Variants of a nanobody against a bacterial partition protein

The target is a bacterial partition protein: MIAFESKAVINPTAFKEVLLVGGVESATIRVADKGLVLVLRIAGEDRILGQYRGGPRYFRSLDGAVSLLIQHGIYQLEADVKGWKPKTLTKKGGELLSGISIEP

The starting nanobody, numbered sequentially along its chain: EVQLVESGGGLVQPGGSLTLSCAASGFFFSVRIMAWYRQAPGKKRELVAGIFPIGSTYYDDSVKGRFTISRDNAKNSVYLQMNSLRAEDTAVYYCARIEYRLRGGNDNVWGQGTLVTVSS

The two are predicted to dock like this:
Amino acid sequence: MIAFESKAVINPTAFKEVLLVGGVESATIRVADKGLVLVLRIAGEDRILGQYRGGPRYFRSLDGAVSLLIQHGIYQLEADVKGWKPKTLTKKGGELLSGISIEP
Amino acid sequence: EVQLVESGGGLVQPGGSLTLSCAASGFFFSVRIMAWYRQAPGKKRELVAGIFPIGSTYYDDSVKGRFTISRDNAKNSVYLQMNSLRAEDTAVYYCARIEYRLRGGNDNVWGQGTLVTVSS
Repeated sequence: MIAFESKAVINPTAFKEVLLVGGVESATIRVADKGLVLVLRIAGEDRILGQYRGGPRYFRSLDGAVSLLIQHGIYQLEADVKGWKPKTLTKKGGELLSGISIEP
Repeated sequence: EVQLVESGGGLVQPGGSLTLSCAASGFFFSVRIMAWYRQAPGKKRELVAGIFPIGSTYYDDSVKGRFTISRDNAKNSVYLQMNSLRAEDTAVYYCARIEYRLRGGNDNVWGQGTLVTVSS
């Protein structure tokens, strides 16, 4: 469990600046209480991507979080998905992945 | 091969304007972060402005309101419109491709630079 209130939140303007100066060491998508968050390693410390109005930015889906990363030119990332339920695992009947047939 | 070629530098009076261009080749331009840096004599290279793939921008406080970065993905080009130029803007301006790499540091590519001199 990540204690998000104890980590510094980085606002979107600072995030762009740090990206442009080469200061982001890693980007990790993690599961939090209100959704997914983006955790950035900057100068050896973890920071959570925030909102202009303050506080962490939460994503409702991995696709949404990845979309933000792509918009910022980030195409390599890590994800810690412990506790996350993707659409393909929320259906009854054991359907696991789109396009995969599971017949005995 | 990856190449960035700057042009448009020159001598201009204070208060004047200049447009810098950067022609890019050898990579998928539309998905890359592009930036302008500058280096004045005796100083280290400094970020001036950046533009992200979807078009959002960042400016150093010293140039906000005076400089505009833009990109044309069809021409693989980045531009820096510089208005209200001041003597402190005198520098070699570098176009850069900024690339984040997981656990490998950034893989930046630099142009050769174009000189901007702001003088009476």

All structures and changes in binding here come from computation, not from measurement.

1. The first candidate makes the swap Tyr58→Glu in the nanobody's CDR2. The tyrosine lies against target Thr13, Lys16, Glu17 and Leu20 and hydrogen-bonds to Glu17. Predicted affinity falls sharply, and no reliable binding pose emerges. Glutamate probably fails twice over, removing a ring that covers the helix and bringing a negative charge near Glu17.

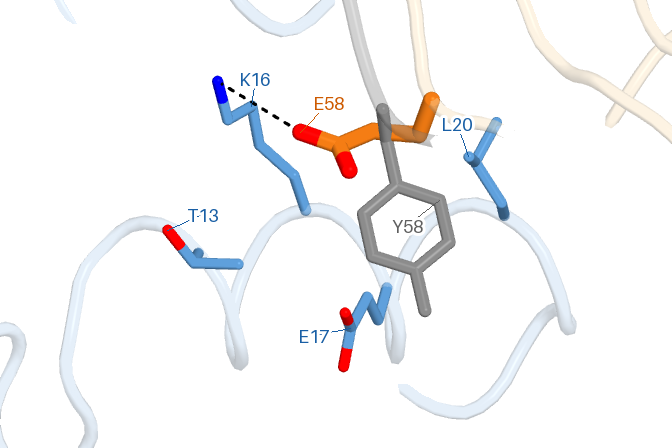
Tyr58→Glu, with the old side chain gray, the new one orange, and target Thr13, Lys16, Glu17 and Leu20 blue. Each close-up shows one of several predicted models, with close polar atoms joined by dashes; the discussion ignores those that don't recur across predictions.

2. Arg101→Tyr/Arg103→Tyr replaces two CDR3 arginines: the first grazes target Gln76, and the second forms a salt bridge with Glu78. The pair is expected to reduce affinity. Both tyrosines only skim the target near Glu25. The lost salt bridge is a plausible cause, though neither swap is tested alone.

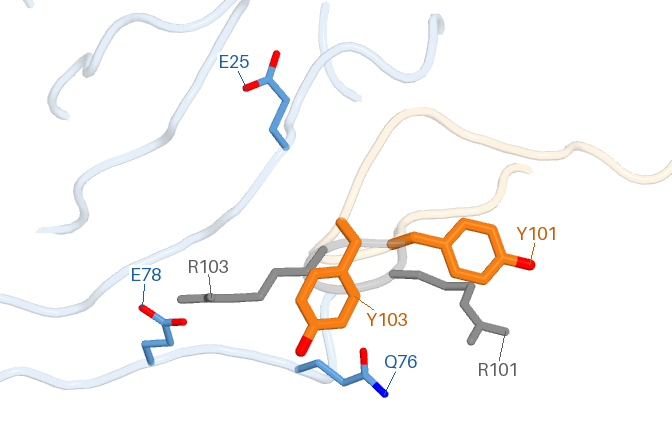
Arg101→Tyr/Arg103→Tyr with target Glu25, Gln76 and Glu78.

3. Next comes Met34→Tyr/Ile98→Arg/Tyr100→Gln. Met34 brushes target Leu20 and Ile98 rests on it, while Tyr100 contacts target Val24, Ser26 and Ile74 and hydrogen-bonds to the Ala27 backbone. Predicted affinity falls. Tyr34 stays marginal, Arg98 meets target Leu20 and Val21, and Gln100 touches Leu19 and bonds to the Val24 backbone. These last two polar replacements may suit such greasy neighbors poorly.

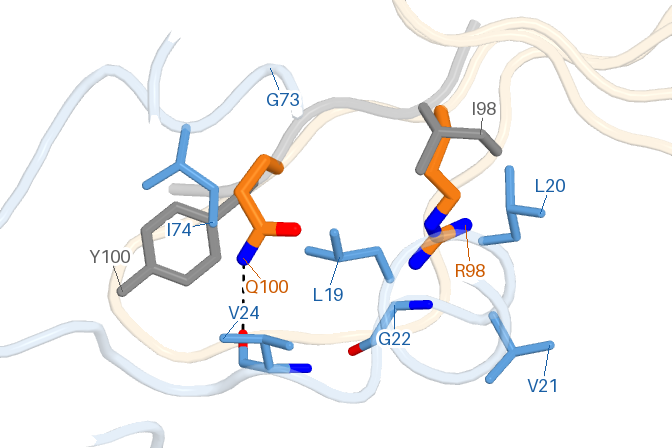
Ile98→Arg/Tyr100→Gln with target Leu19, Leu20, Val21, Val24 and Ile74.

4. Ser56→Trp alters a CDR2 residue in only glancing contact with target Lys16. The swap is expected to reduce affinity greatly. No convincing complex forms in the model, which suggests that so large a ring is hard to accommodate beside the helix.

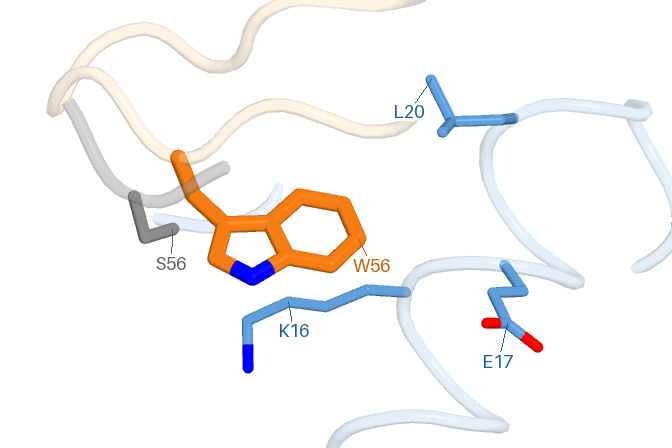
Ser56→Trp beside target Lys16, Glu17 and Leu20.

5. Phe52→Val changes the CDR2 residue nestled among target Lys16, Leu19, Leu20 and His72. Predicted affinity drops steeply, leaving no dependable pose. Valine is also hydrophobic, but is probably too short to span these residues as the ring does.

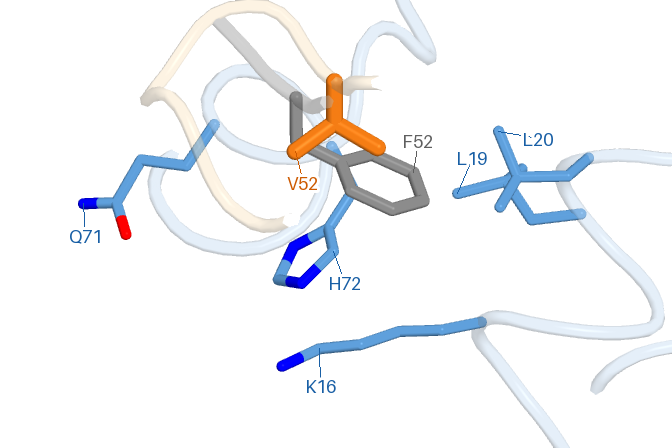
Phe52→Val among target Lys16, Leu19, Leu20 and His72.

6. In Ser56→Phe/Arg101→Leu, the outgoing residues lightly touch target Lys16 and Gln76, respectively. The result is a fall in predicted affinity. Phe56 settles against target Thr13 and Lys16 and Leu101 stays peripheral, but binder Val31 loses target Tyr75 and binder Pro53 loses Gly73. A local gain may be shifting the nanobody away from contacts elsewhere.

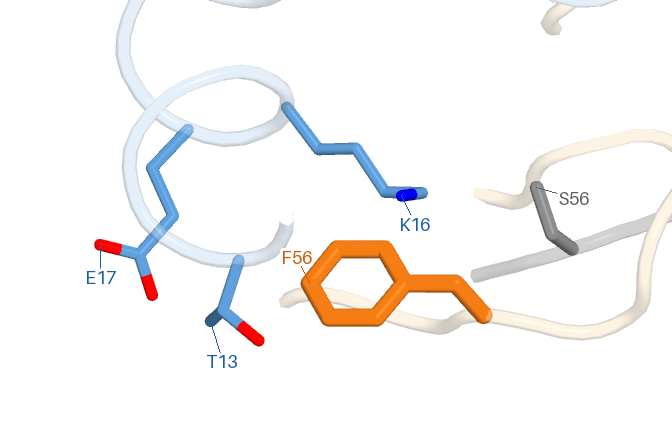
Ser56→Phe with target Thr13, Lys16 and Glu17.

7. This candidate carries Gly50→Asp/Arg101→Lys/Arg103→Asn. Gly50 just reaches target Leu20, Arg101 grazes Gln76, and Arg103 pairs with Glu78. Predicted affinity falls a long way, and the nanobody cannot be placed with confidence. A carboxylate crowded against Leu20 and the removal of the salt bridge could each contribute.

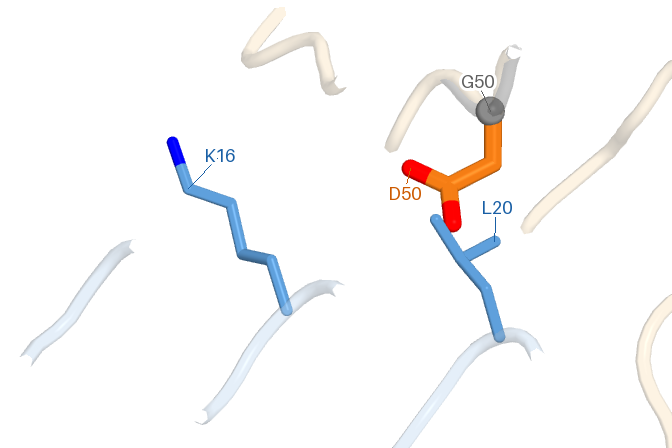
Gly50→Asp laid onto the parent's pose, with target Lys16 and Leu20.

8. Ile33→Arg/Thr57→Tyr/Ile98→Arg involves all three CDRs. Ile33 sits against target His72 and Gly73, Thr57 brushes Lys16, and Ile98 rests on Leu20. A large reduction in affinity is expected, with no credible pose to inspect. Two long, charged side chains may be difficult to bury where isoleucines fit, although the effects cannot be separated.

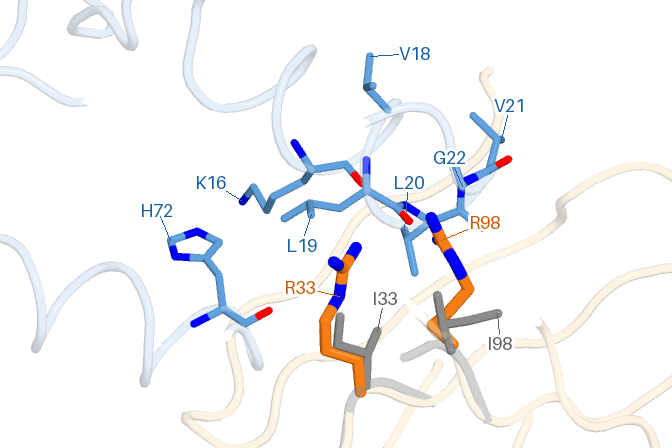
Ile33→Arg/Ile98→Arg laid onto the parent's pose, with target Leu19, Leu20, Val21 and His72.

9. Val31→Arg changes a CDR1 residue that leans on target Tyr75 and hydrogen-bonds to it through its own backbone. Predicted affinity rises, and this candidate replaces the starting design as the parent. Arg31 keeps the backbone bond but gives up the packing, so the contacts do not explain the gain.

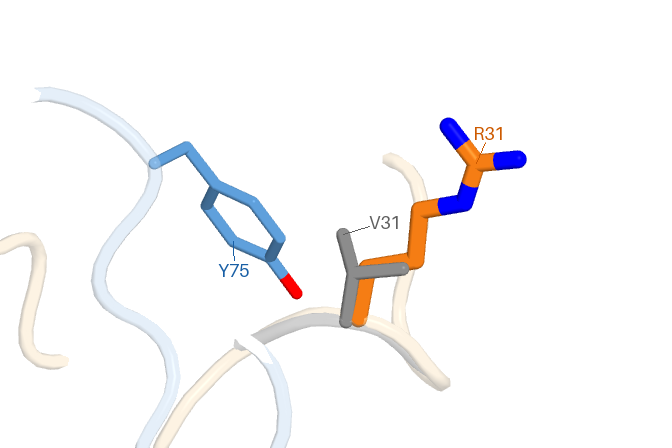
Val31→Arg beside target Tyr75.

10. Phe52→Ile/Arg101→Lys replaces the ring among target Lys16, Leu19, Leu20 and His72, along with an arginine skimming Glu25 and Gln76. Predicted affinity falls far below the parent's. Lys101 remains marginal, Ile52 misses target Leu19, and binder Thr57 and Tyr58 lose their hydrogen bonds to the helix. Together with candidate 5, this suggests that position 52 needs the ring's reach.

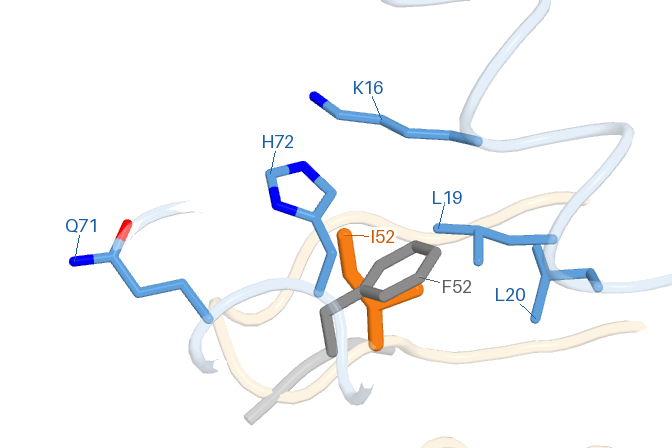
Phe52→Ile among target Lys16, Leu19, Leu20 and His72.

11. Asn106→Asp alters a CDR3 residue that, in the parent, touches target Gly22 and hydrogen-bonds to the Leu19 backbone. It is expected to reduce affinity severely. Asp106 makes no lasting contact. Though similar in shape, aspartate cannot donate the amide's hydrogen bond, and its charge is probably unwelcome near backbone carbonyls.

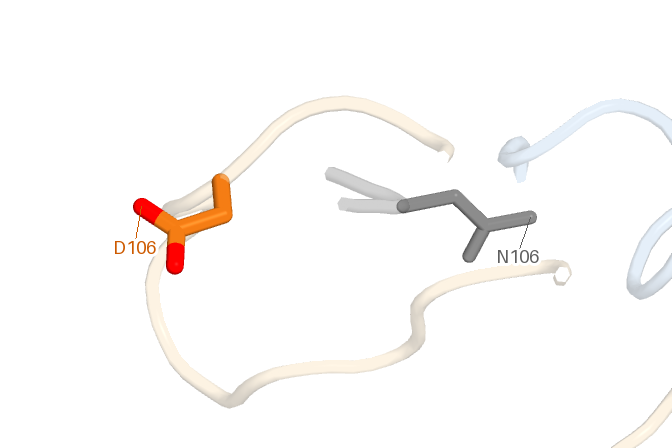
Asn106→Asp, with the parent laid onto the new pose and no target residue close enough to draw.

12. Arg31→Leu/Ile54→Gly/Asn106→Ala comes next. Arg31 bonds through its backbone to target Tyr75, Ile54 rests on Gln71, and Asn106 engages Leu19 and Gly22. The combination is expected to enhance affinity and becomes the parent. Leu31 adds packing on Tyr75, Gly54 forms a backbone-to-backbone bond with Gln71, and Ala106 only grazes Gly22. Binder Tyr100 gains bonds to the target's Val18 and Leu19 backbone, perhaps compensating for the asparagine. No swap earns sole credit, but alanine's acceptance hints that charge was the trouble in candidate 11.

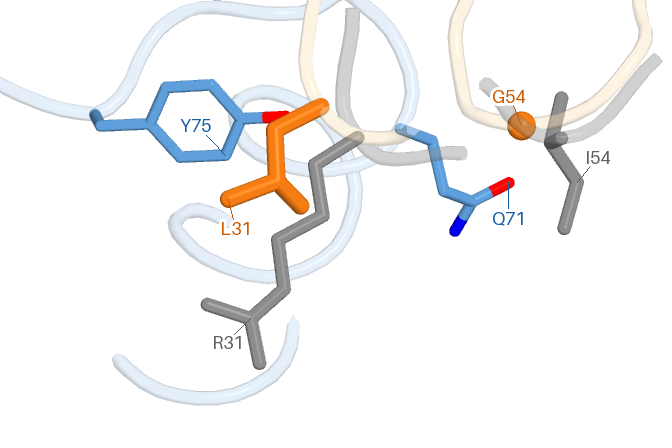
Arg31→Leu/Ile54→Gly with target Gln71 and Tyr75.

13. In Ile33→His/Ser56→His, the isoleucine contacts target His72 and Gly73, while the serine lies at the fringe of Lys16 and His72. Predicted affinity falls heavily, and the model finds no trustworthy pose. Crowding is a reasonable guess, since larger residues at either position have also appeared in earlier losing candidates.

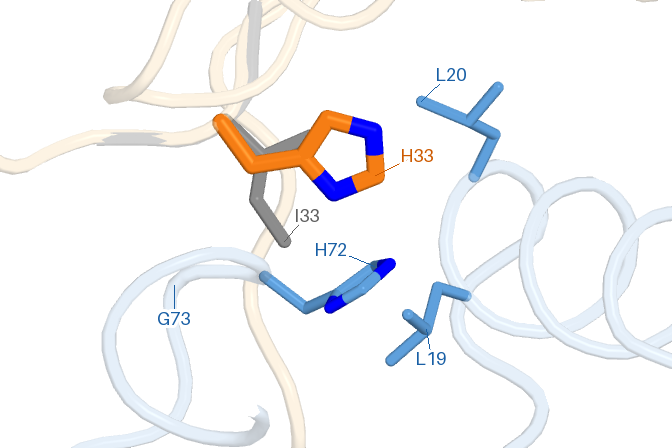
Ile33→His laid onto the parent's pose, with target Leu19, Leu20, His72 and Gly73.

14. Tyr58→Leu/Tyr100→Phe exchanges two tyrosines. Tyr58 covers the target helix and bonds to Glu17, while Tyr100 now bonds to the backbone of target Val18, Leu19, Gly22 and Gly23. The fall in predicted affinity is large. Leu58 lacks the Thr13 contact and the Glu17 bond, and Phe100 lies against Val24, Ser26 and Ile74 with no hydrogen bonds. Hydrophobic contact alone seems a poor substitute for these polar links.

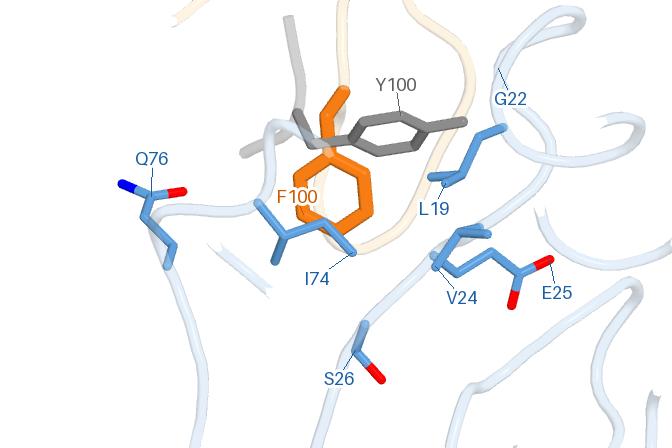
Tyr100→Phe with target Leu19, Gly22, Val24, Ser26 and Ile74.

15. Gly54→Thr adds a side chain where the nanobody's backbone bonds to that of target Gln71. This is expected to reduce affinity. Thr54 touches Gln71 without the bond, and binder Pro53 loses target His72. Glycine probably allows a backbone approach that β-branched threonine, like the original isoleucine, hinders.

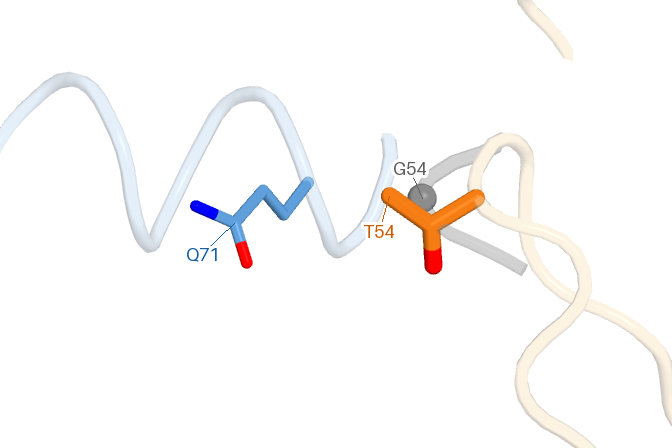
Gly54→Thr beside target Gln71.

16. With Ile33→Pro/Asn108→Ile, one outgoing residue lies against target His72 and Gly73, and the other has no consistent contact. Predicted affinity rises, making this candidate the parent. Pro33 retains only Gly73, Ile108 reaches target Val21, and binder Ala106 gains a backbone bond with Gly22. Added hydrophobic contact, a stiffer CDR1, or both could account for the gain.

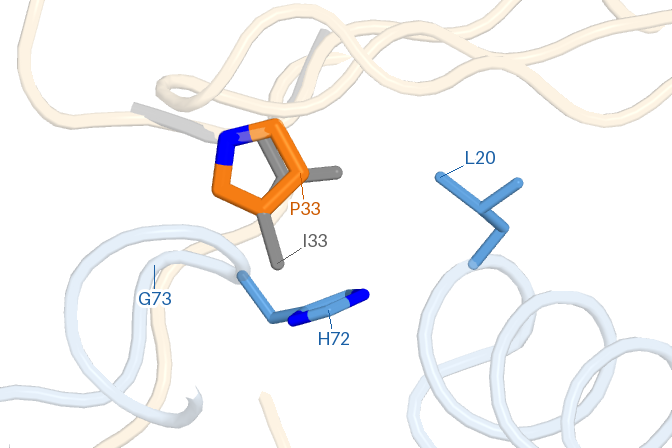
Ile33→Pro with target Leu20, His72 and Gly73.

17. Gly54→Phe/Tyr58→Gln replaces the glycine bonded to target Gln71 and the tyrosine lying over Thr13, Lys16, Glu17 and Leu20. Relative to the parent, predicted affinity falls. Phe54 contacts target Ile70 and Gln71 but lacks the backbone bond, while Gln58 loses Thr13 and still bonds to Glu17. Keeping that bond may help explain why the loss is milder than in the other candidates changing position 58.

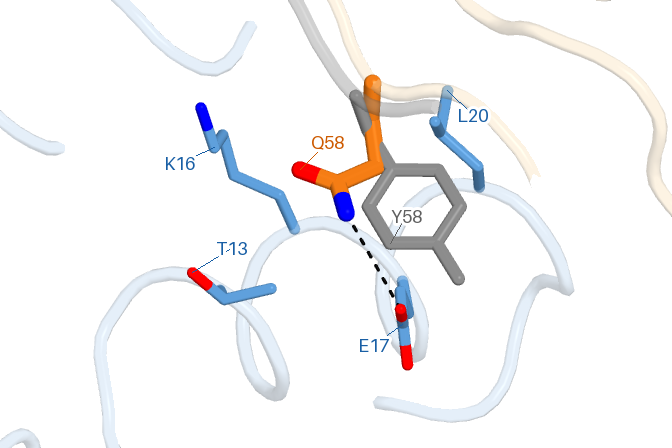
Tyr58→Gln with target Thr13, Lys16, Glu17 and Leu20.

The best design overall is candidate 16, which differs from the start by Val31→Leu/Ile33→Pro/Ile54→Gly/Asn106→Ala/Asn108→Ile. Its predicted affinity is far higher than the starting design's, and its interface is modelled with confidence.

Its sequence: EVQLVESGGGLVQPGGSLTLSCAASGFFFSLRPMAWYRQAPGKKRELVAGIFPGGSTYYDDSVKGRFTISRDNAKNSVYLQMNSLRAEDTAVYYCARIEYRLRGGADIVWGQGTLVTVSS

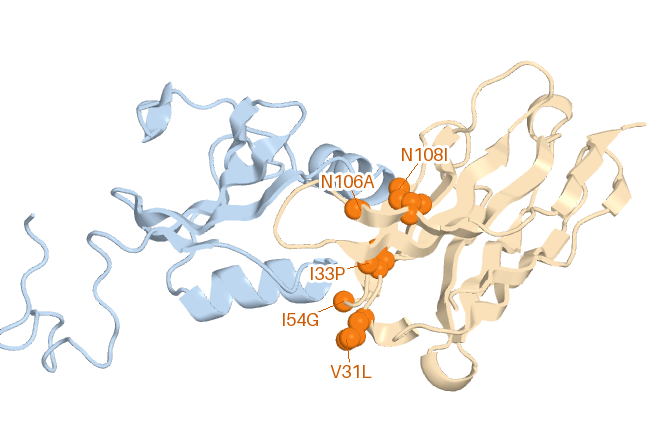
The final complex, with the target pale blue, the nanobody pale orange, and side chains that differ from the start as orange spheres.

The predictions favor a binder that covers the target helix around Leu20 with aromatic and hydrophobic side chains. Binder Phe52 and Tyr58 have the clearest support: one bridges to target His72, and the other combines broad packing with a hydrogen bond to Glu17. Binder Tyr37, Leu47, Ile98 and Ile108 complete the cover over target Leu20 and Val21.

Around this core, the models favor hydrogen bonds to the target's backbone, made by tyrosine at binder position 100 and glycine at 54. Binder Leu31 on target Tyr75, Leu102 along Gln76 and Leu77, and Arg103 paired with Glu78 extend the interface. Leu31, Pro33, Ala106 and Ile108 are supported only as parts of combinations.

The predictions argue against negative charge at binder positions 58 and 106, smaller aliphatic residues at 52, a side chain at 54, and bulky rings at 56. Less directly, they also disfavor arginine at 33 or 98 and removal of the salt bridge at 103.